# Design review: a minibinder for a poly(hydroxyalkanoate) granule-associated protein

The surface to be covered on this Hyphomicrobiales poly(hydroxyalkanoate) granule-associated protein is almost entirely helical. It is rich in leucine, valine and alanine, with aromatic, polar and charged side chains among them. The binder is a helical miniprotein of 84 residues.

Target sequence, possibly one domain of the protein: MAARFTKLQNAIGKGLKDMAVKAAIEQIDYWDEQLKGVEVSGTKGIVTDLHSLKAKLQASEPDGEAVKKLLDDLGAKTARLAGRVDDEKLGATLKDVGEGLEKSA

Starting binder: SAEELREEIEELNEEAEEEVEEFPGVSLIAKKALAIIMILMPVMLVLYMMASEKLKKKIKKLLKKLMKNMKEYLKEVKEAKKRN

Co-folded model of the target and the binder:
């Protein structure tokens, strides 16, 4: 009974993970296209980190240590971007998320 | 649930794409920041689904806050568009 529930929950979780990875890739591709030719200092490194994170999450056995280091790096870059955003609310949001990612890792 | 979060994230991102794409009131750096937020939400959902129980709680809290802040921002953009 309990083992059967665990298997079902894992199967549902895996399907949702695959769909979430697709959604992340679609957002990266969409915004790369929409912002083509737009140079904003400090965002290229974040996009690179997001592509690397995607690749690690797609691995059959993701390396938790590598993911943690990537989250730390992504968090720091995201928090630094917050100080350069001319929209105070978006800047505060980026700062909160970036600092949260650093601390959670 | 993760499925409910995924659906909400997709709706928010679709709304953001529609509201920001044609509105010059959002600066280029703000558009870039928004794009990063829109990418971060599905990425954080994946992290939530893969994380340990303790890390899950922290990631979910951050994701929920990001989603709430996005909703509030889009509301402000819609109001600014009405004035223009």
């Amino acid at each position: 009974m309990a083992a059967r529930f665990t298997k079902l929950q894992n199967a549902i979780g895996k399907g949702l993970k695959d769909m979430a990875v697709k959604a992340a890739i679609e957002q990266i591709d969409y915004w790369d296209e929409q912002l083509k030719g737009v140079e904003v200092s400090g965002t290229k490194g974040i996009v690179t980190d997001l592509h690397s994170l995607k690749a690690k999450l797609q691995a059959s056995e993701p390396d938790g240590e590598a993911v943690k280091k990537l989250l730390d790096d992504l968090g720091a870059k995201t928090a630094r971007l917050a100080g350069r955003v001319d929209d105070e609310k978006l800047g505060a949001t980026l700062k909160d998320v970036g600092e949260g990612l650093e601390k959670s890792a | 649930s993760a499925e409910e979060l995924r659906e909400e994230i997709e709706e928010l991102n679709e709304e953001a794409e529609e509201e920001v794409e044609e509105f010059p009131g959002v600066s280029l750096i703000a558009k870039k920041a928004l794009a990063i937020i829109m990418i971060l939400m599905p990425v954080m959902l994946v992290l939530y689904m893969m994380a340990s129980e303790k890390l899950k709680k922290k990631i979910k809290k951050l994701l929920k806050k990001l989603m709430k802040n996005m909703k509030e921002y889009l509301k402000e953009v819609k109001e600014a568009k009405k004035r223009n």

Every structure and binding outcome here is computed rather than measured. Each variant is built on the running best and compared with it, and all mutations are in the binder.

## 1. K31D

If K31D is made, binding is predicted to suffer. The mutation reverses a charge on binder helix 2, but neither the start nor the variant is placed reliably on the target, so no contact explains the loss.

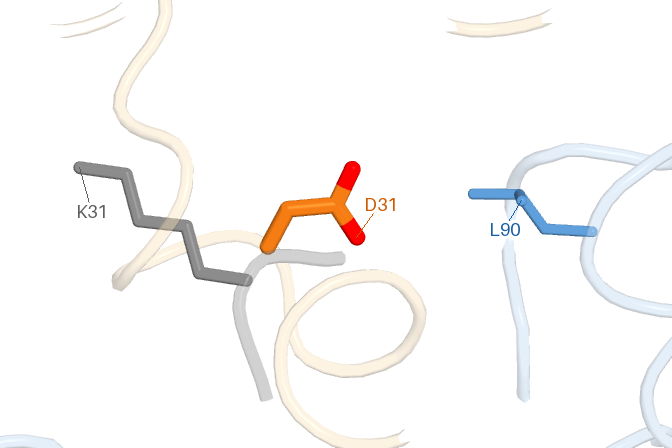
K31D with target L90, showing the old side chain in gray, the new one in orange and the target in blue. In every panel, a dashed line is a polar contact in that particular model; the text counts only contacts that most of the models share.

## 2. A35K/L47M

In a word, the prediction for A35K/L47M is worse. Helix 2 gains a long, charged side chain and exchanges a leucine for a more flexible methionine. The binding mode stays uncertain, and neither mutation can be blamed alone.

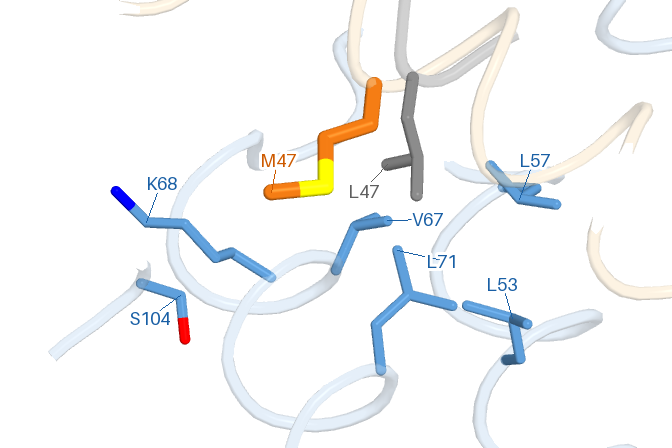
L47M with target L53, L57, V67, K68 and L71.

## 3. E3S/Y73F

Given E3S/Y73F, binding is expected to diminish. Helix 1 loses a negative charge, and position 73 on helix 3 loses its hydroxyl while keeping its ring. There are no dependable contacts to interpret.

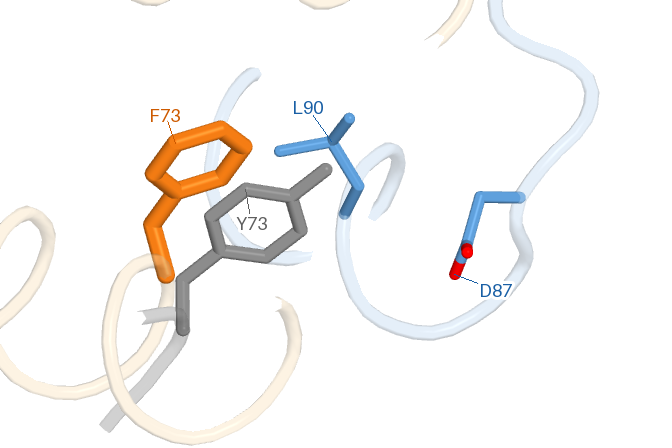
Y73F with target D87 and L90.

## 4. I36A

Against the running best, I36A is predicted to underperform. Trimming this helix 2 side chain may remove useful hydrophobic surface, though no reliable complex confirms it. The start remains the running best.

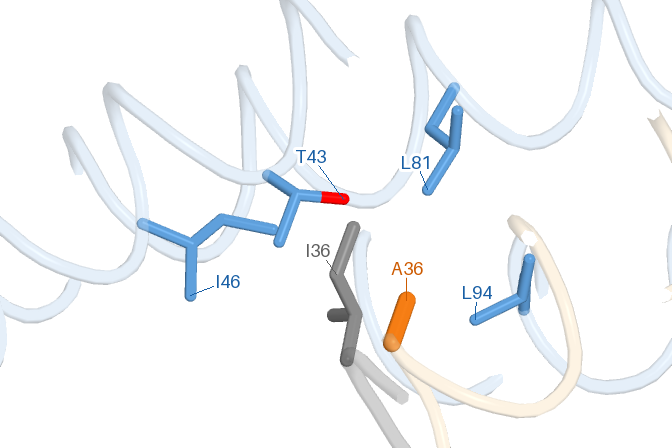
I36A with target T43, I46, L81 and L94.

## 5. M38S/Y73V

For this binder, M38S/Y73V greatly helps predicted binding. The previously uncertain placement resolves: S38 on helix 2 rests against target W31, and V73 on helix 3 meets target L90 and T93. Both side chains are smaller, which may let the helices settle against the target, though their contributions cannot be separated. Both mutations carry forward.

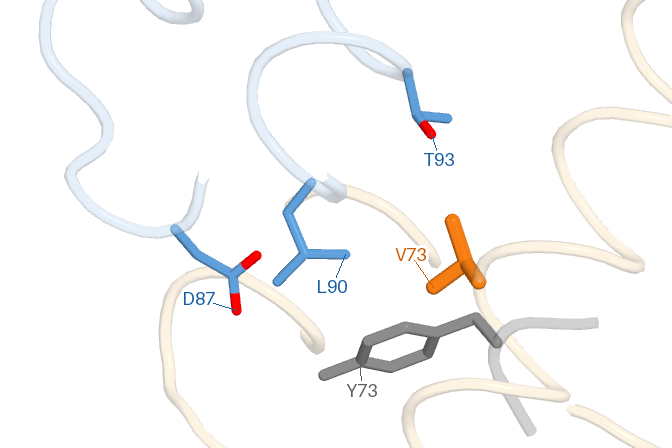
Y73V with target D87, L90 and T93.

## 6. A35E/I37M

The A35E/I37M variant is predicted to bind far less tightly than the running best. On helix 2, A35 lies against target W31 and I37 against target V97; once they are mutated, the binder has no dependable placement. Forcing a carboxylate against the tryptophan is a plausible cause, but losing isoleucine's branched shape may also matter.

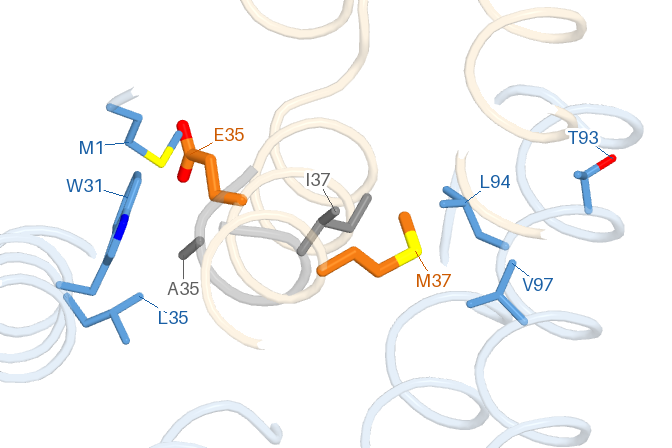
A35E/I37M with target W31, L35, T93, L94 and V97.

## 7. K31R/S38Q

If K31R/S38Q is made, predicted binding is severely compromised. The helix 2 contacts of K31 with target L35 and S38 with target W31 give way to an uncertain complex. Since arginine preserves the charge, crowding by glutamine is a reasonable suspect, although it is not tested alone.

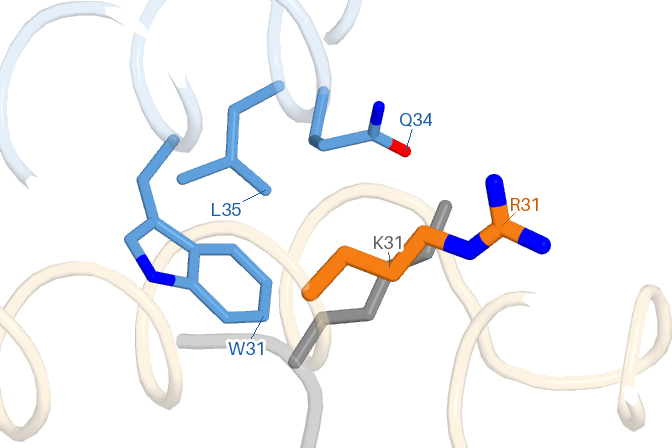
K31R, overlaid on the earlier design's pose, with target W31, Q34 and L35.

## 8. E21D

The one-word forecast for E21D is worse. This helix 1 residue keeps its hydrogen bond to target Y30, but the binder shifts. Binder E3 picks up target L16, while binder I29, A33 and I37 lose target V85, L94 and V97, respectively. Holding the bond with a shorter side chain may pull helix 2 away from its hydrophobic partners.

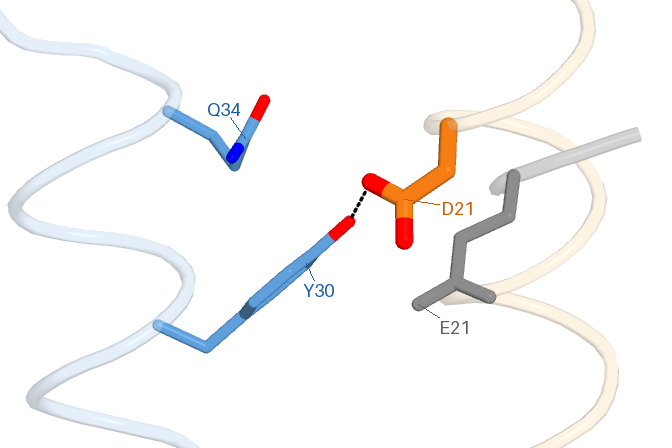
E21D with target Y30 and Q34.

## 9. L34F/V73I

Given L34F/V73I, expected binding falls sharply. Position 34 on helix 2 still meets target W31, and position 73 still meets target L90 and T93, while binder K31 loses target L35. Extra bulk may disturb a close fit, but these modest contact changes hardly explain so large a drop.

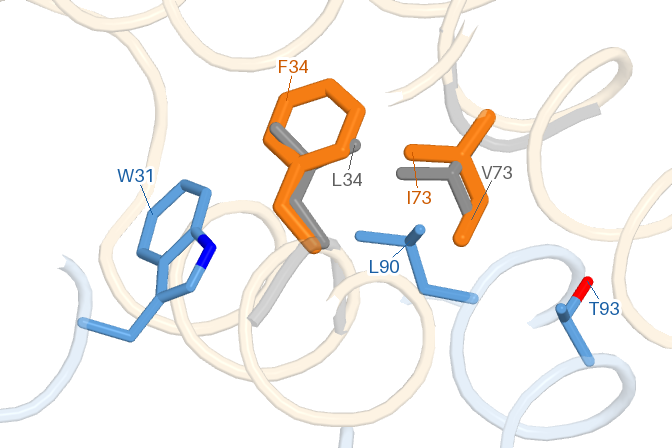
L34F/V73I with target W31, L90 and T93.

## 10. E17Y/I39W

The pair E17Y/I39W stands far below the running best in predicted binding. E17 on helix 1 hydrogen-bonds to target Q27 and leans on Y30, while I39 on helix 2 nestles among target Q27, I28, W31 and L50. The variant cannot be placed reliably, suggesting that one or both aromatic rings do not fit, or that the hydrogen bond is missed.

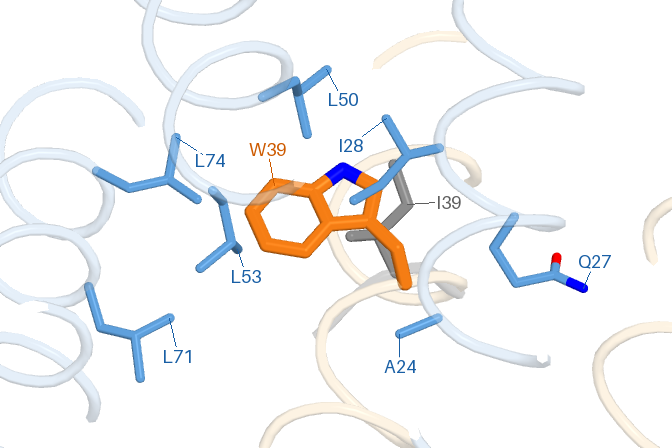
I39W with target A24, Q27, I28, L50 and L53.

## 11. E17P/I37L

For this binder, E17P/I37L strongly hinders modelled binding, and the placement again becomes uncertain. Proline cannot reproduce glutamate's hydrogen bond to target Q27 and may distort helix 1. Leucine also changes the shape presented to target V97, so the cause may be shared.

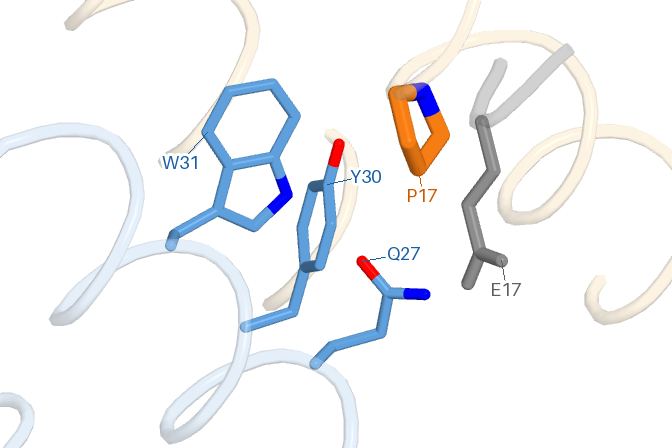
E17P with target Q27, Y30 and W31.

## 12. A35L/S38Y

The A35L/S38Y variant is expected to bind much more weakly than the running best. It enlarges two small residues that both touch target W31, and no reliable complex remains. The likeliest reading is that the tryptophan needs the room. M38S/Y73V is still the running best.

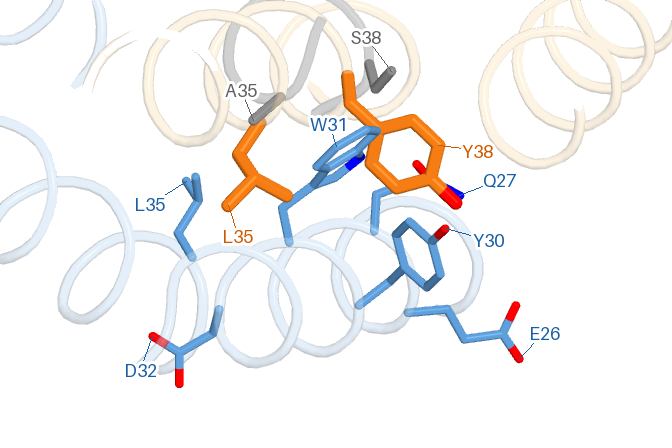
A35L/S38Y, overlaid on the earlier design's pose, with target Q27, Y30, W31 and L35.

## 13. K32I

If K32I is made, predicted binding improves greatly. The helix 2 lysine touches and hydrogen-bonds to target T43, whereas isoleucine sits against V40 in a target loop. Binder M50 also gains contact with target K17. A branched hydrocarbon probably suits this largely nonpolar patch better than a charge that is costly to take out of water. K32I carries forward.

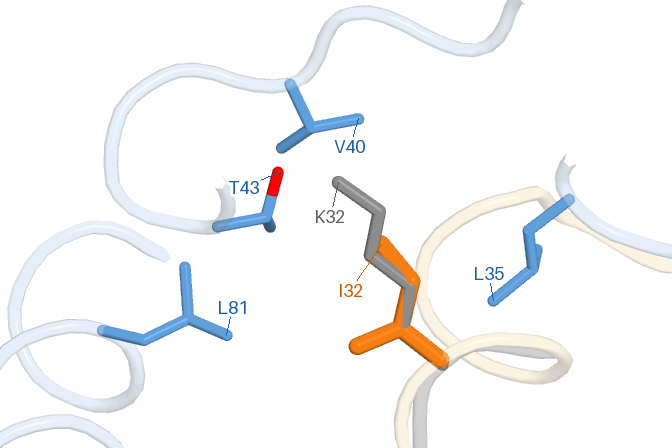
K32I with target L35, V40, T43 and L81.

## 14. I39T

In a word, the predicted effect of I39T is neutral. Threonine keeps target I28 and L50 but gives up Q27 and W31, and binder I32 loses target V40. Its similar branching may preserve enough of the fit. With no clear gain, I39 stays.

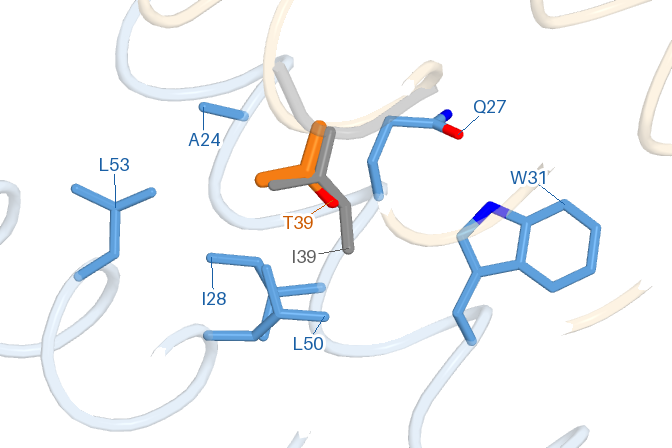
I39T with target Q27, I28, W31 and L50.

## 15. L28P/L55E

Given L28P/L55E, binding is expected to improve. On helix 3, L55 has no consistent partner, whereas E55 forms a salt bridge with target K68. On helix 2, L28 presses against target V38 and V40, which proline only grazes.

Its neighbours make new contacts: binder I29 reaches target V40, binder I32 reaches target V38, and binder K31 hydrogen-bonds to the backbone of target Q34. The gain could come from the charge pair, the repacking or both. Both mutations carry forward.

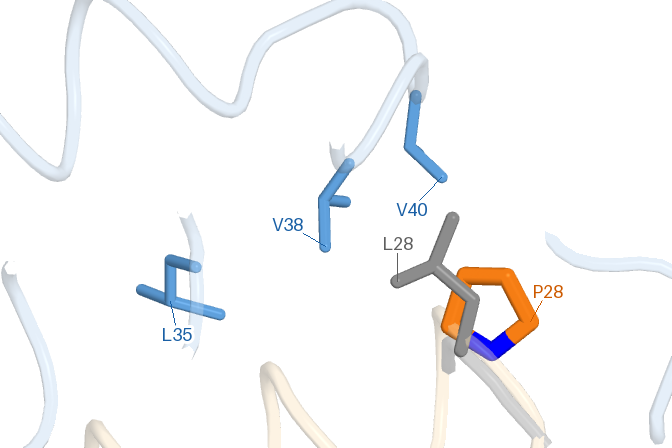
L28P with target L35, V38 and V40.

## 16. R6L/K65R

Against the running best, R6L/K65R is computed to be about level. Position 6 on helix 1 touches target M19 with either side chain. R65 on helix 3 keeps the salt bridge to target D96 and trades packing against it for a hydrogen bond to its backbone. Binder I32 loses target L81, and binder E72 loses its hydrogen bond to target T93. These changes may offset each other, and neither mutation is kept.

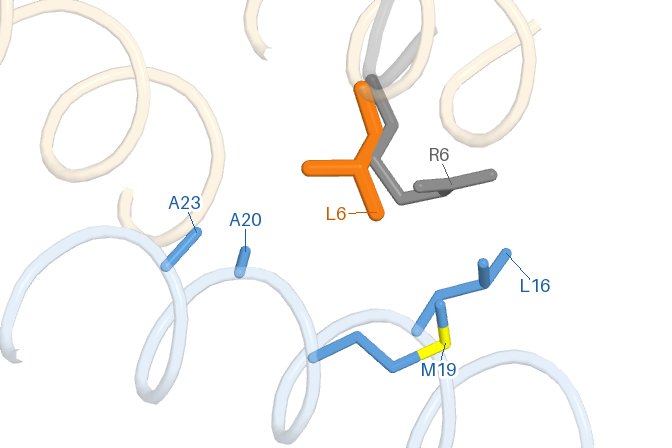
R6L with target L16, M19, A20 and A23.

## The best design and what the target wants

The best design carries L28P/K32I/M38S/L55E/Y73V. Its interface is modelled with confidence, and it is predicted to bind far better than the start.

Final sequence: SAEELREEIEELNEEAEEEVEEFPGVSPIAKIALAIISILMPVMLVLYMMASEKEKKKIKKLLKKLMKNMKEVLKEVKEAKKRN

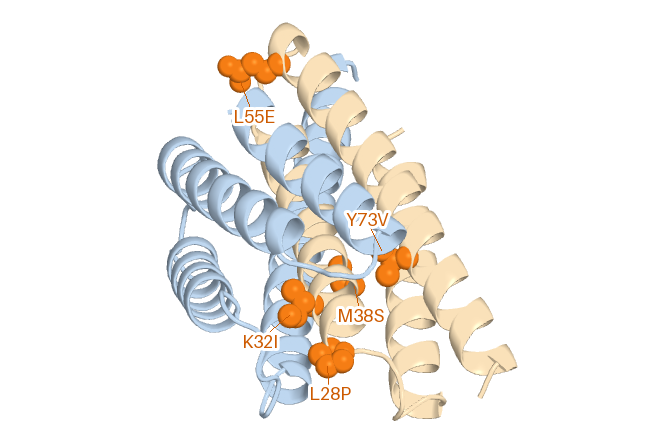
The final complex, with the target in pale blue, the binder in pale orange and side chains that differ from the start as orange spheres.

The predictions favor a largely hydrophobic helix 2 at the center of the interface. Binder I29 and I32 cover the target loop around V40, and isoleucine over lysine at 32 is the only gain traced to a single mutation. Binder I36 meets target I46 and T78, which may explain why alanine fares worse. Binder I37, I39, V43 and L47 extend this face, with threonine tolerated at 39.

Around target W31, the predictions favor small side chains, alanine at binder position 35 and serine at 38. They also favor compact valine at binder position 73, opposite target L90, and accept proline at 28. These preferences all come from paired mutations.

The flanking helices supply polar contacts. Binder E17 and E21 hydrogen-bond to target Q27 and Y30, with glutamate preferred over aspartate at 21. Binder E55, K65 and E76 pair with the opposite charges of target K68, D96 and K89.

The predictions argue against aspartate at binder positions 21 and 31 and alanine at 36. Less directly, they argue against replacing E17 or I37, placing tryptophan at 39, or adding bulk at 34, 35, 38 or 73.